The target was a tRNA nuclease CdiA C-terminal domain-containing protein from Coriobacteriia.

Target sequence: MKNNQGKIIIAPDINLWEQEYETAQALAKAGLTVEFVRRSEENRRTSADAVINGLVWEMKAPKADNARAIDRNLRRALHQSANIIFDSRRMKKLPDAVIERELRKHAQEVRSIKHLWFINRRQEIIDIK

Starting binder sequence: QFSSKEEFLSYFKAYVYEMAARGLFTEKESREKIARMESILKNSKNMEYYLITFENVVKIGEANAAQ

The two are predicted to dock like this:
Amino acid sequence: MKNNQGKIIIAPDINLWEQEYETAQALAKAGLTVEFVRRSEENRRTSADAVINGLVWEMKAPKADNARAIDRNLRRALHQSANIIFDSRRMKKLPDAVIERELRKHAQEVRSIKHLWFINRRQEIIDIK
Amino acid sequence: QFSSKEEFLSYFKAYVYEMAARGLFTEKESREKIARMESILKNSKNMEYYLITFENVVKIGEANAAQ
């Protein structure tokens, strides 16, 4: 039973994409509270910051199922935050072991990544960095 | 709780139309909220996502009513 789970808090004017909600669900099931808040300087109606434990995180859940998609999504995420959550559940073909290895490699090579969490297809939250 | 996506949508529309009738949603906001829910129901099987989406629209209606 989920009586000790974290929460998903969504500011009233925030319209989440489904993949953002599903990433937040995995985090909440792990006991984390995910708060989606309006960005201060952009089109606030179409995007939001995810706040977890007082840090702003960028969440990526790509469909493209190859190593270049991993690199591309991490580089794009870094434009928004040094704290990144990578969710592989929409990547259908690459094994989670391969994805995890690529994420660890990128975390070592890209020093500007401060935190990197990986959500695998078993909904486990893996601390890469 | 709901026997179908169509039943769910009908309850959602009823709420939105009631808020519009009370002047708490504009006509444009109402159309946008309904179109978004229709798109979600067409493209998603995640019932919790429908429910949280509906819940957030209710929060907007309640916040507007309190002003």

All structures and binding effects described here were predicted by computation, and none was measured in an experiment.

The first design carried Y11→A, in helix 1 of the binder, where the tyrosine made no consistent contact with the target. The edit was predicted to be tolerated, and the starting sequence remained the incumbent, the best design so far. Alanine made no lasting contact either, so the aromatic ring appeared dispensable.

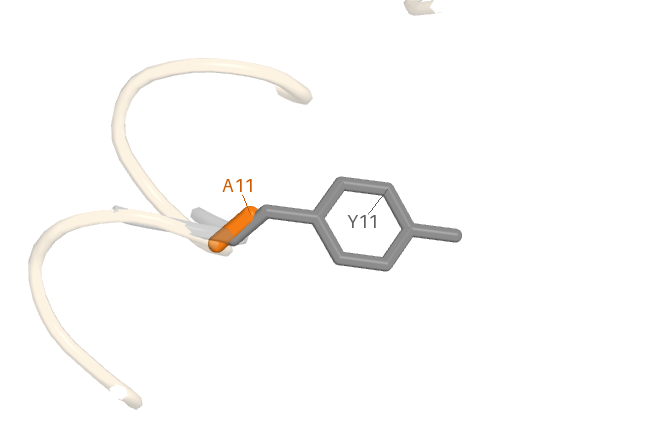
Binder edit Y11→A, with the old side chain gray and the new one orange; target residues, blue in these close-ups, are too distant to appear here. Here and below, any dashes link polar atoms that lie close in one sampled model; the text follows the consensus of the predictions, so the two can differ.

In helix 3, N56→T replaced an asparagine that only grazed target I10, A11 and I14. This design was a poorer predicted binder and was set aside. It could not be placed reliably on the target. Threonine branches close to the backbone and lacks the amide of asparagine, so it may have been less able to reach polar groups along this stretch of the target.

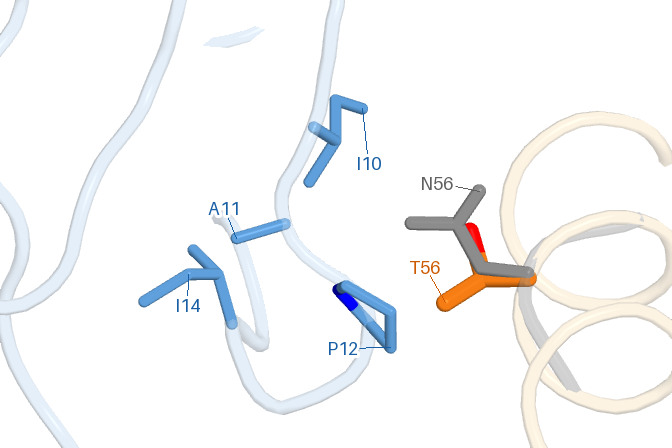
N56→T laid onto the incumbent's pose, beside target I10, A11, P12 and I14.

Farther along helix 3, I60→L changed a residue that rested against target P12. The design was predicted to bind much more tightly and became the incumbent. Leucine kept the proline contact, and binder N56 gained a hydrogen bond to the backbone of target A11. Leucine and isoleucine differ only in where they branch, and moving the branch outward may have let the helix settle more favorably against the target loop.

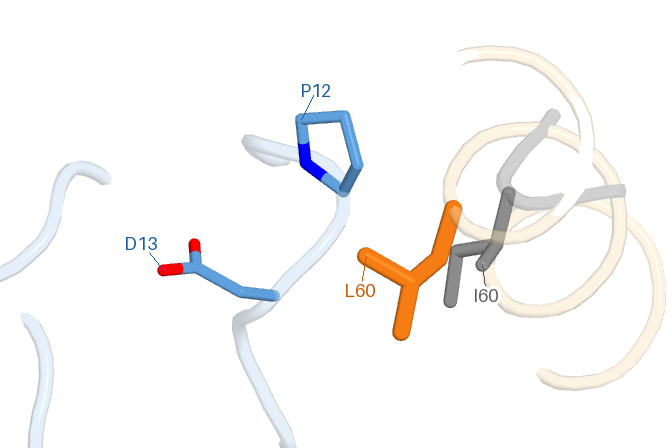
I60→L, shown with target P12 and D13.

The edit Y50→M, also in helix 3, removed a tyrosine that had no regular partner on the target. The result was superior by the score, and M50 was carried forward with L60. Methionine did not engage the target either, so the contacts did not explain the gain. An effect on the binder's own packing was one possibility.

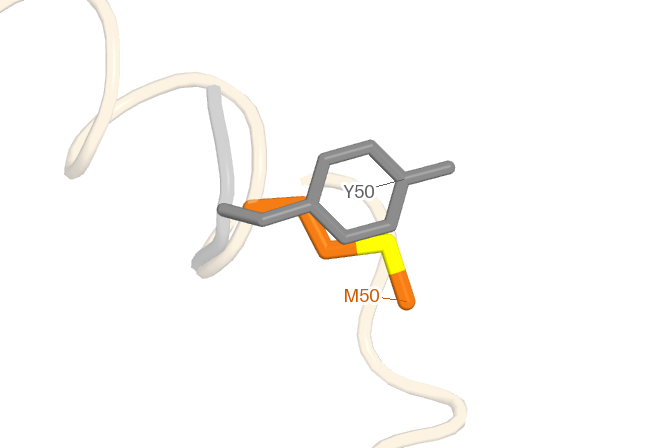
Y50→M, with no target residue near enough to be drawn.

Next, I52→L altered a helix 3 side chain that lay against target I10 and Y21. The edit was expected to reduce affinity sharply and was not kept. Leucine touched the same residues, but binder N46 lost its hydrogen bond to target Q25. The differently branched side chain may have fitted this space awkwardly and displaced the neighboring part of the binder. The same conservative exchange thus had opposite effects at positions 52 and 60.

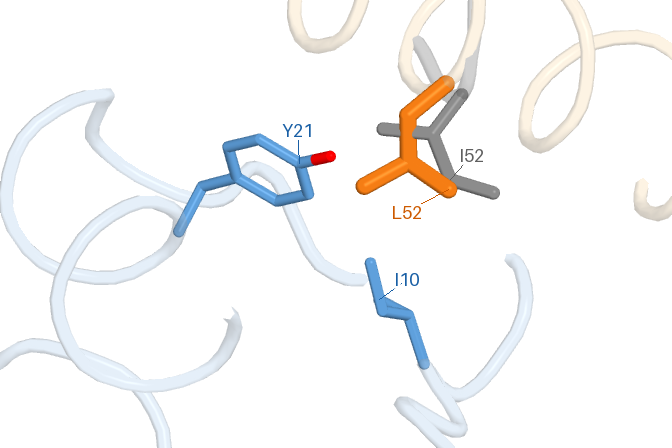
I52→L, shown with target I10 and Y21.

The design N46→H/E48→Q changed two polar residues together. Binder N46, in the loop before helix 3, formed hydrogen bonds with target E22 and Q25, while E48, in that helix, bonded to target Y21 and Q25 and also leaned on Y21. The pair was predicted to be strongly damaging, and the incumbent stood. No dependable binding arrangement emerged. Disruption of the polar network along the target helix was a likely cause, although the loss could not be assigned to either edit alone.

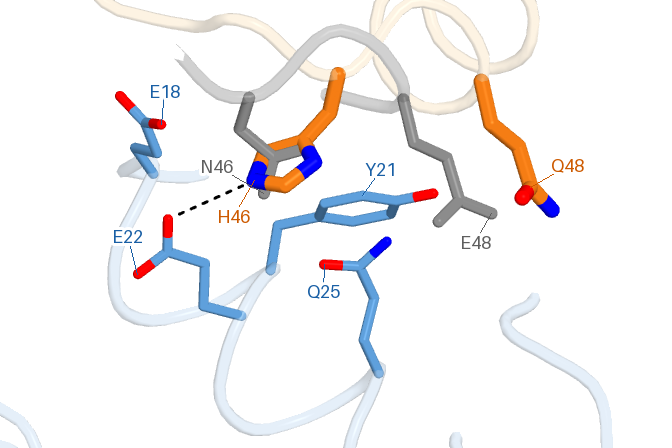
N46→H/E48→Q, with target E18, Y21, E22 and Q25.

Another pair, R36→Y/Y49→T, involved helices 2 and 3. Binder R36 lay along target N15 and hydrogen-bonded to the backbone of L16. Binder Y49 nestled against target W17, E18 and Y21 and bonded to the backbone of L16 and E18. This design was far inferior by the score and was dropped. Its position on the target was uncertain. Threonine could probably cover little of the surface buried by the ring, and tyrosine lacks the flexibility and charge of arginine, so either edit or both could have mattered.

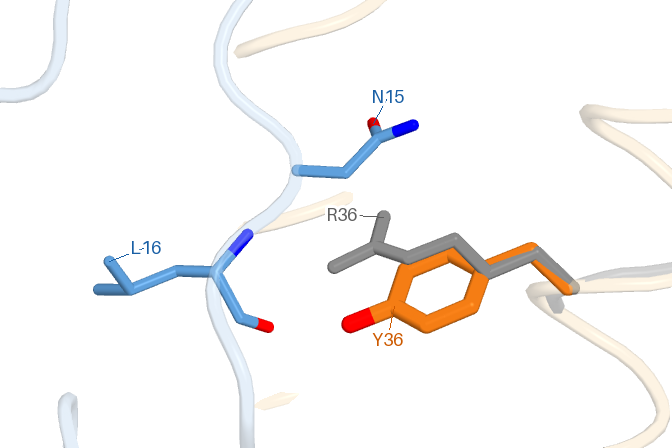
R36→Y laid onto the incumbent's pose, near target N15 and L16.

With Y49→F, only the hydroxyl was removed from the tyrosine that bonded to the backbone of target L16 and E18. Predicted binding was essentially unchanged, and the incumbent kept its tyrosine. Phenylalanine gave up those hydrogen bonds but sat against target L16, W17, E18 and Y21. The ring therefore seemed to supply most of this position's value. A hydrogen bond can add little when its partners must give up water to form it.

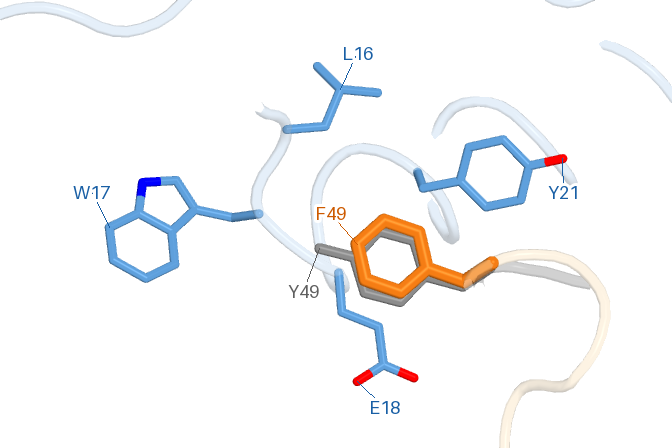
Y49→F among target L16, W17, E18 and Y21.

The single edit R36→L replaced the helix 2 arginine that contacted target N15 and the backbone of L16. The design was predicted to bind much more weakly and was rejected. The modelled complex was too uncertain for new contacts to be read. Leucine is shorter and has no side-chain hydrogen bond donor, which suggested that this target loop needed a long, polar partner.

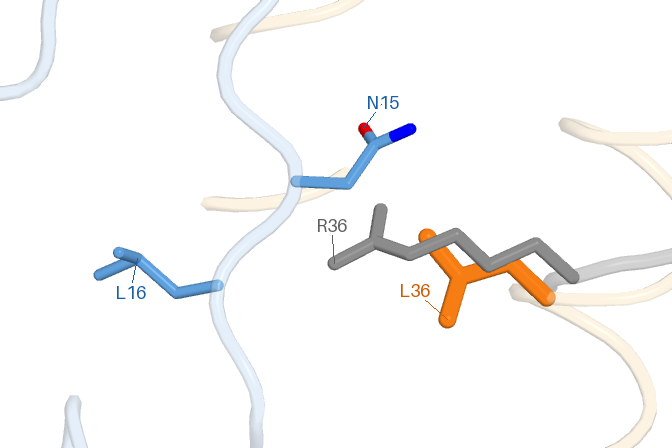
R36→L, shown with target N15 and L16.

The edit N56→T was then made in the current incumbent, where the asparagine pressed against target I10 and hydrogen-bonded to the backbone of A11 and P12. It gave a far poorer predicted binder, and N56 stayed. Again there was no trustworthy placement on the target. The penalty was larger than in the starting sequence, plausibly because the amide now had backbone bonds to lose.

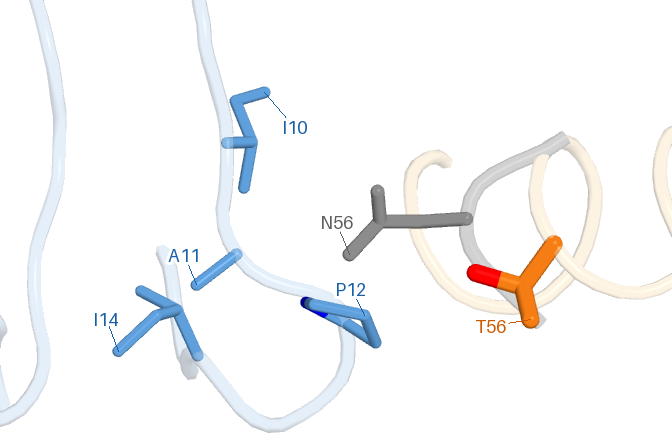
N56→T, with target I10, A11, P12 and I14.

In K45→Q/E48→Q, two charged binder residues became neutral amides. The loop residue K45 only brushed target E18, whereas E48 rested on target Y21 and hydrogen-bonded to Y21 and Q25. Together the edits were expected to reduce affinity, and neither was retained. Q45 had no stable target contact and Q48 only skimmed Y21 and Q25, although binder N56 gained a bond to the backbone of target I14. The weakened contacts at position 48 offered a likely explanation, but removing a positive charge near target E18 might also have contributed.

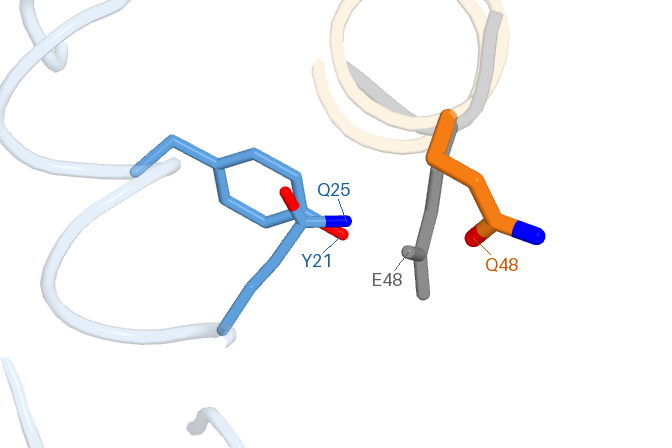
E48→Q, shown with target Y21 and Q25.

Back in helix 1, F8→M exchanged a phenylalanine that made no sustained contact with the target. The edit was predicted to be advantageous and joined M50 and L60 in the incumbent. Methionine likewise stayed out of the interface, leaving the gain unexplained by contacts. Its flexible chain may have suited the packing of the binder's helices.

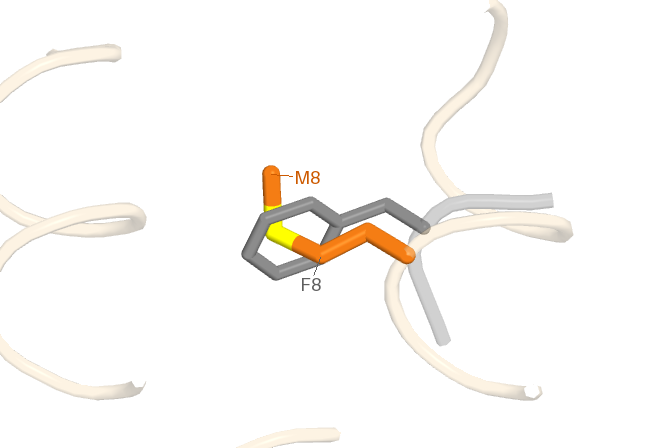
F8→M, with no target residue within drawing range.

The design Y11→A/I52→A shortened two binder side chains, the tyrosine that lay outside the interface and the isoleucine that met target I10 and Y21. It was a better predicted binder, and both alanines were carried forward. A52 still touched target Y21, though no longer I10. Binder N56 gained a hydrogen bond to the backbone of target I14 and binder K59 to that of I10, while binder E48 lost both its bond and its packing with Y21. A small residue at 52 may have let helix 3 approach the target backbone more closely, consistent with the poor result for leucine. The earlier neutral result for Y11→A also pointed toward position 52, but it came from a different background and did not settle the credit.

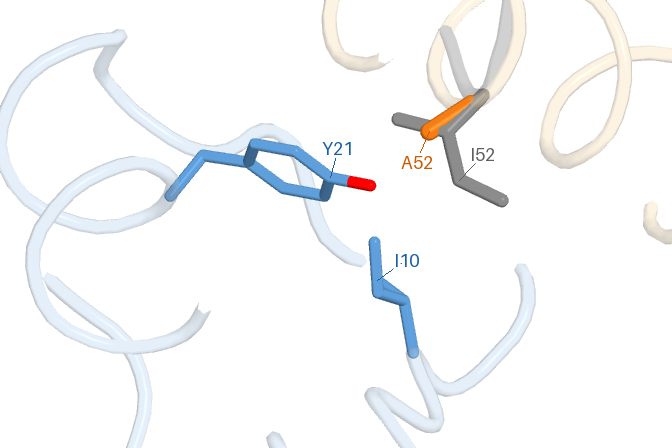
I52→A, shown with target I10 and Y21.

Both edits in Y49→R/N56→F fell on helix 3. Binder Y49 contacted target L16, W17, E18 and Y21, and N56 lay against target I10 while bonding to the backbone of A11, P12 and I14. The combination was predicted to be severely damaging and was discarded. No well-defined complex was obtained. Arginine put a flexible, charged chain in place of a ring, and phenylalanine put a bulky ring in place of a hydrogen-bonding amide. Each was a plausible mismatch, and this design did not separate them.

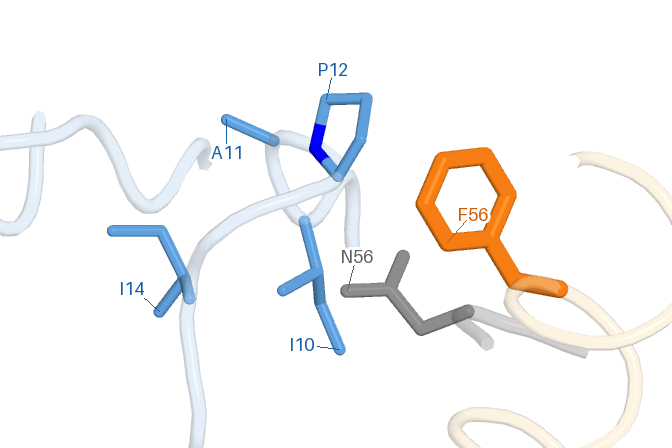
N56→F laid onto the incumbent's pose, beside target I10, A11, P12 and I14.

The edit R36→L returned in a background where the arginine hydrogen-bonded to target N15, as well as lying against it and bonding to the backbone of L16. A large reduction in affinity was expected, so arginine remained. This time the contacts could be read: leucine still touched N15, but the hydrogen bonds were gone. Nonpolar contact alone apparently could not replace the guanidinium group.

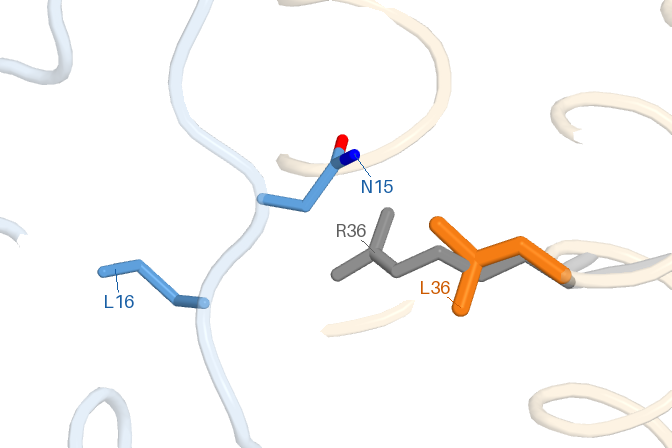
R36→L beside target N15 and L16.

In the next design, Y49→Q replaced the ring that sat against target W17, E18 and Y21, together with its bonds to the target backbone. Binding was predicted to be far weaker, and the edit was not adopted. The binder had no clear placement on the target. Glutamine can form hydrogen bonds, but it probably lacked the broad, flat surface needed beside the target's aromatic residues.

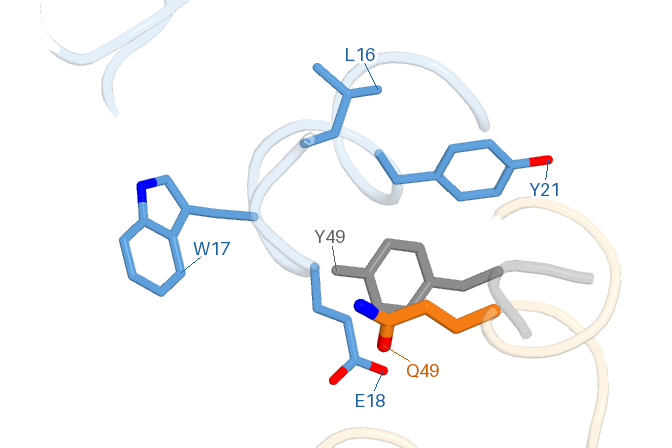
Y49→Q laid onto the incumbent's pose, with target L16, W17, E18 and Y21.

The edit Y49→D exchanged the same tyrosine, with its contacts to target L16, W17, E18 and Y21, for a short acidic residue. By the score this design was greatly inferior, and the incumbent was unchanged. Its binding arrangement was also unresolved. Loss of the ring was again the simplest explanation, and a negative charge near target E18 may have added repulsion.

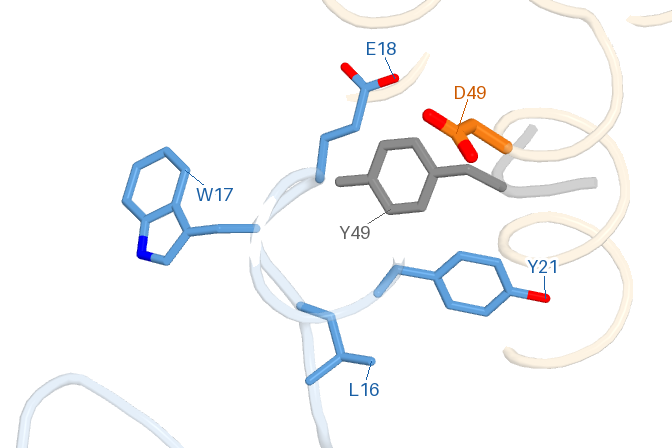
Y49→D laid onto the incumbent's pose, near target L16, W17, E18 and Y21.

The edit Y49→F was also repeated in this incumbent, where the tyrosine still bonded to the backbone of target L16 and E18. It was predicted to be tolerated, with no clear gain, so tyrosine was kept. Phenylalanine preserved the packing against target W17, E18 and Y21 without the hydrogen bonds. Agreement across two backgrounds strengthened the inference that the ring mattered more than its hydroxyl.

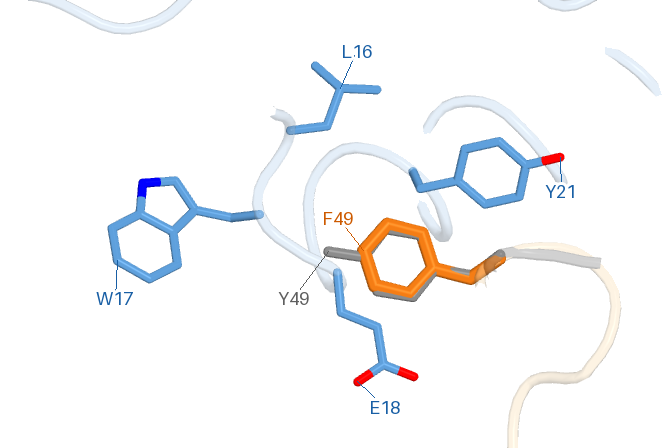
Y49→F, shown with target L16, W17, E18 and Y21.

The edit L60→F enlarged the helix 3 residue that rested on target P12. The design was about level with the incumbent by the score, and leucine stayed. Phenylalanine kept the P12 contact and extended to target D13. The site seemed to have room for a larger hydrophobic group, although touching a charged aspartate apparently added little.

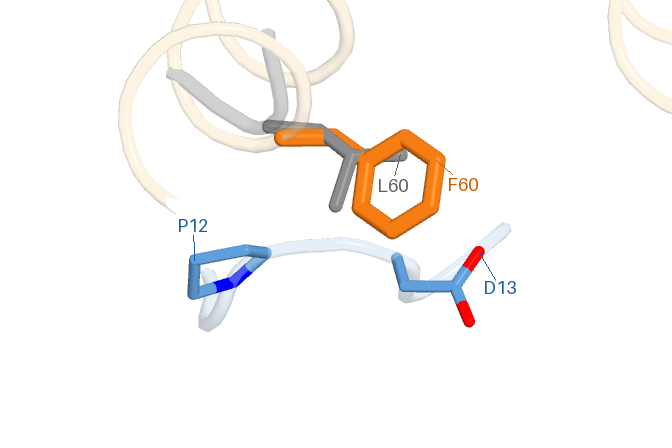
L60→F beside target P12 and D13.

The best design overall carried F8→M/Y11→A/Y50→M/I52→A/I60→L. It was predicted to bind far more tightly than the starting sequence, and its interface was modelled with confidence.

Final binder sequence: QFSSKEEMLSAFKAYVYEMAARGLFTEKESREKIARMESILKNSKNMEYMLATFENVVKLGEANAAQ

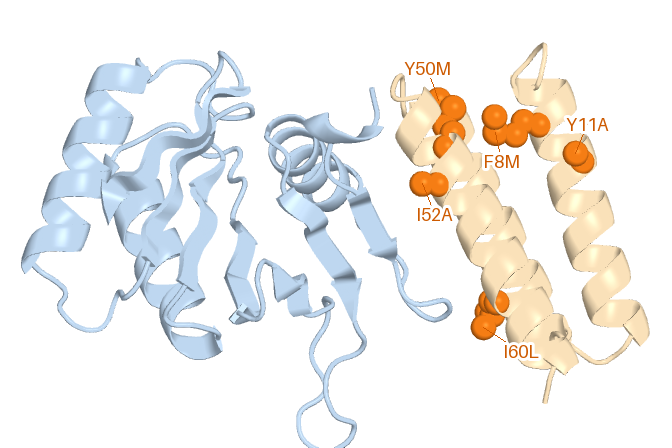
The whole final complex, with the target pale blue, the binder pale orange and the side chains that differ from the start as orange spheres.

Taken together, the predictions favored a binder that combined an aromatic anchor with hydrogen bonds to the target's backbone. Binder position 49 called for a ring against target W17, E18 and Y21, with tyrosine and phenylalanine about equally suitable. Position 36 favored arginine, which reached target N15 and the backbone of L16. Position 56 favored asparagine, whose amide met the backbone of target A11, P12 and I14. Further polar contacts in the best design ran from binder N46 to target E22 and Q25, from E48 to target Q25, from S44 to target E18, and from K59 to the backbone of target I10. Their individual worth was less certain, because N46 and E48 were changed only in paired edits and S44 and K59 were never varied.

At the nonpolar positions, the predictions were sensitive to shape. Leucine or phenylalanine suited binder position 60 against target P12, where isoleucine was much less favorable. Alanine suited position 52 beside target Y21, at least in company with Y11→A. Methionine was preferred at binder positions 8 and 50, for reasons the interface did not reveal. The choices to avoid, by these predictions, were glutamine or aspartate at 49 and probably other nonaromatic residues there, leucine at 36 or 52, threonine at 56, and the paired edits that altered the polar residues at 45, 46 and 48.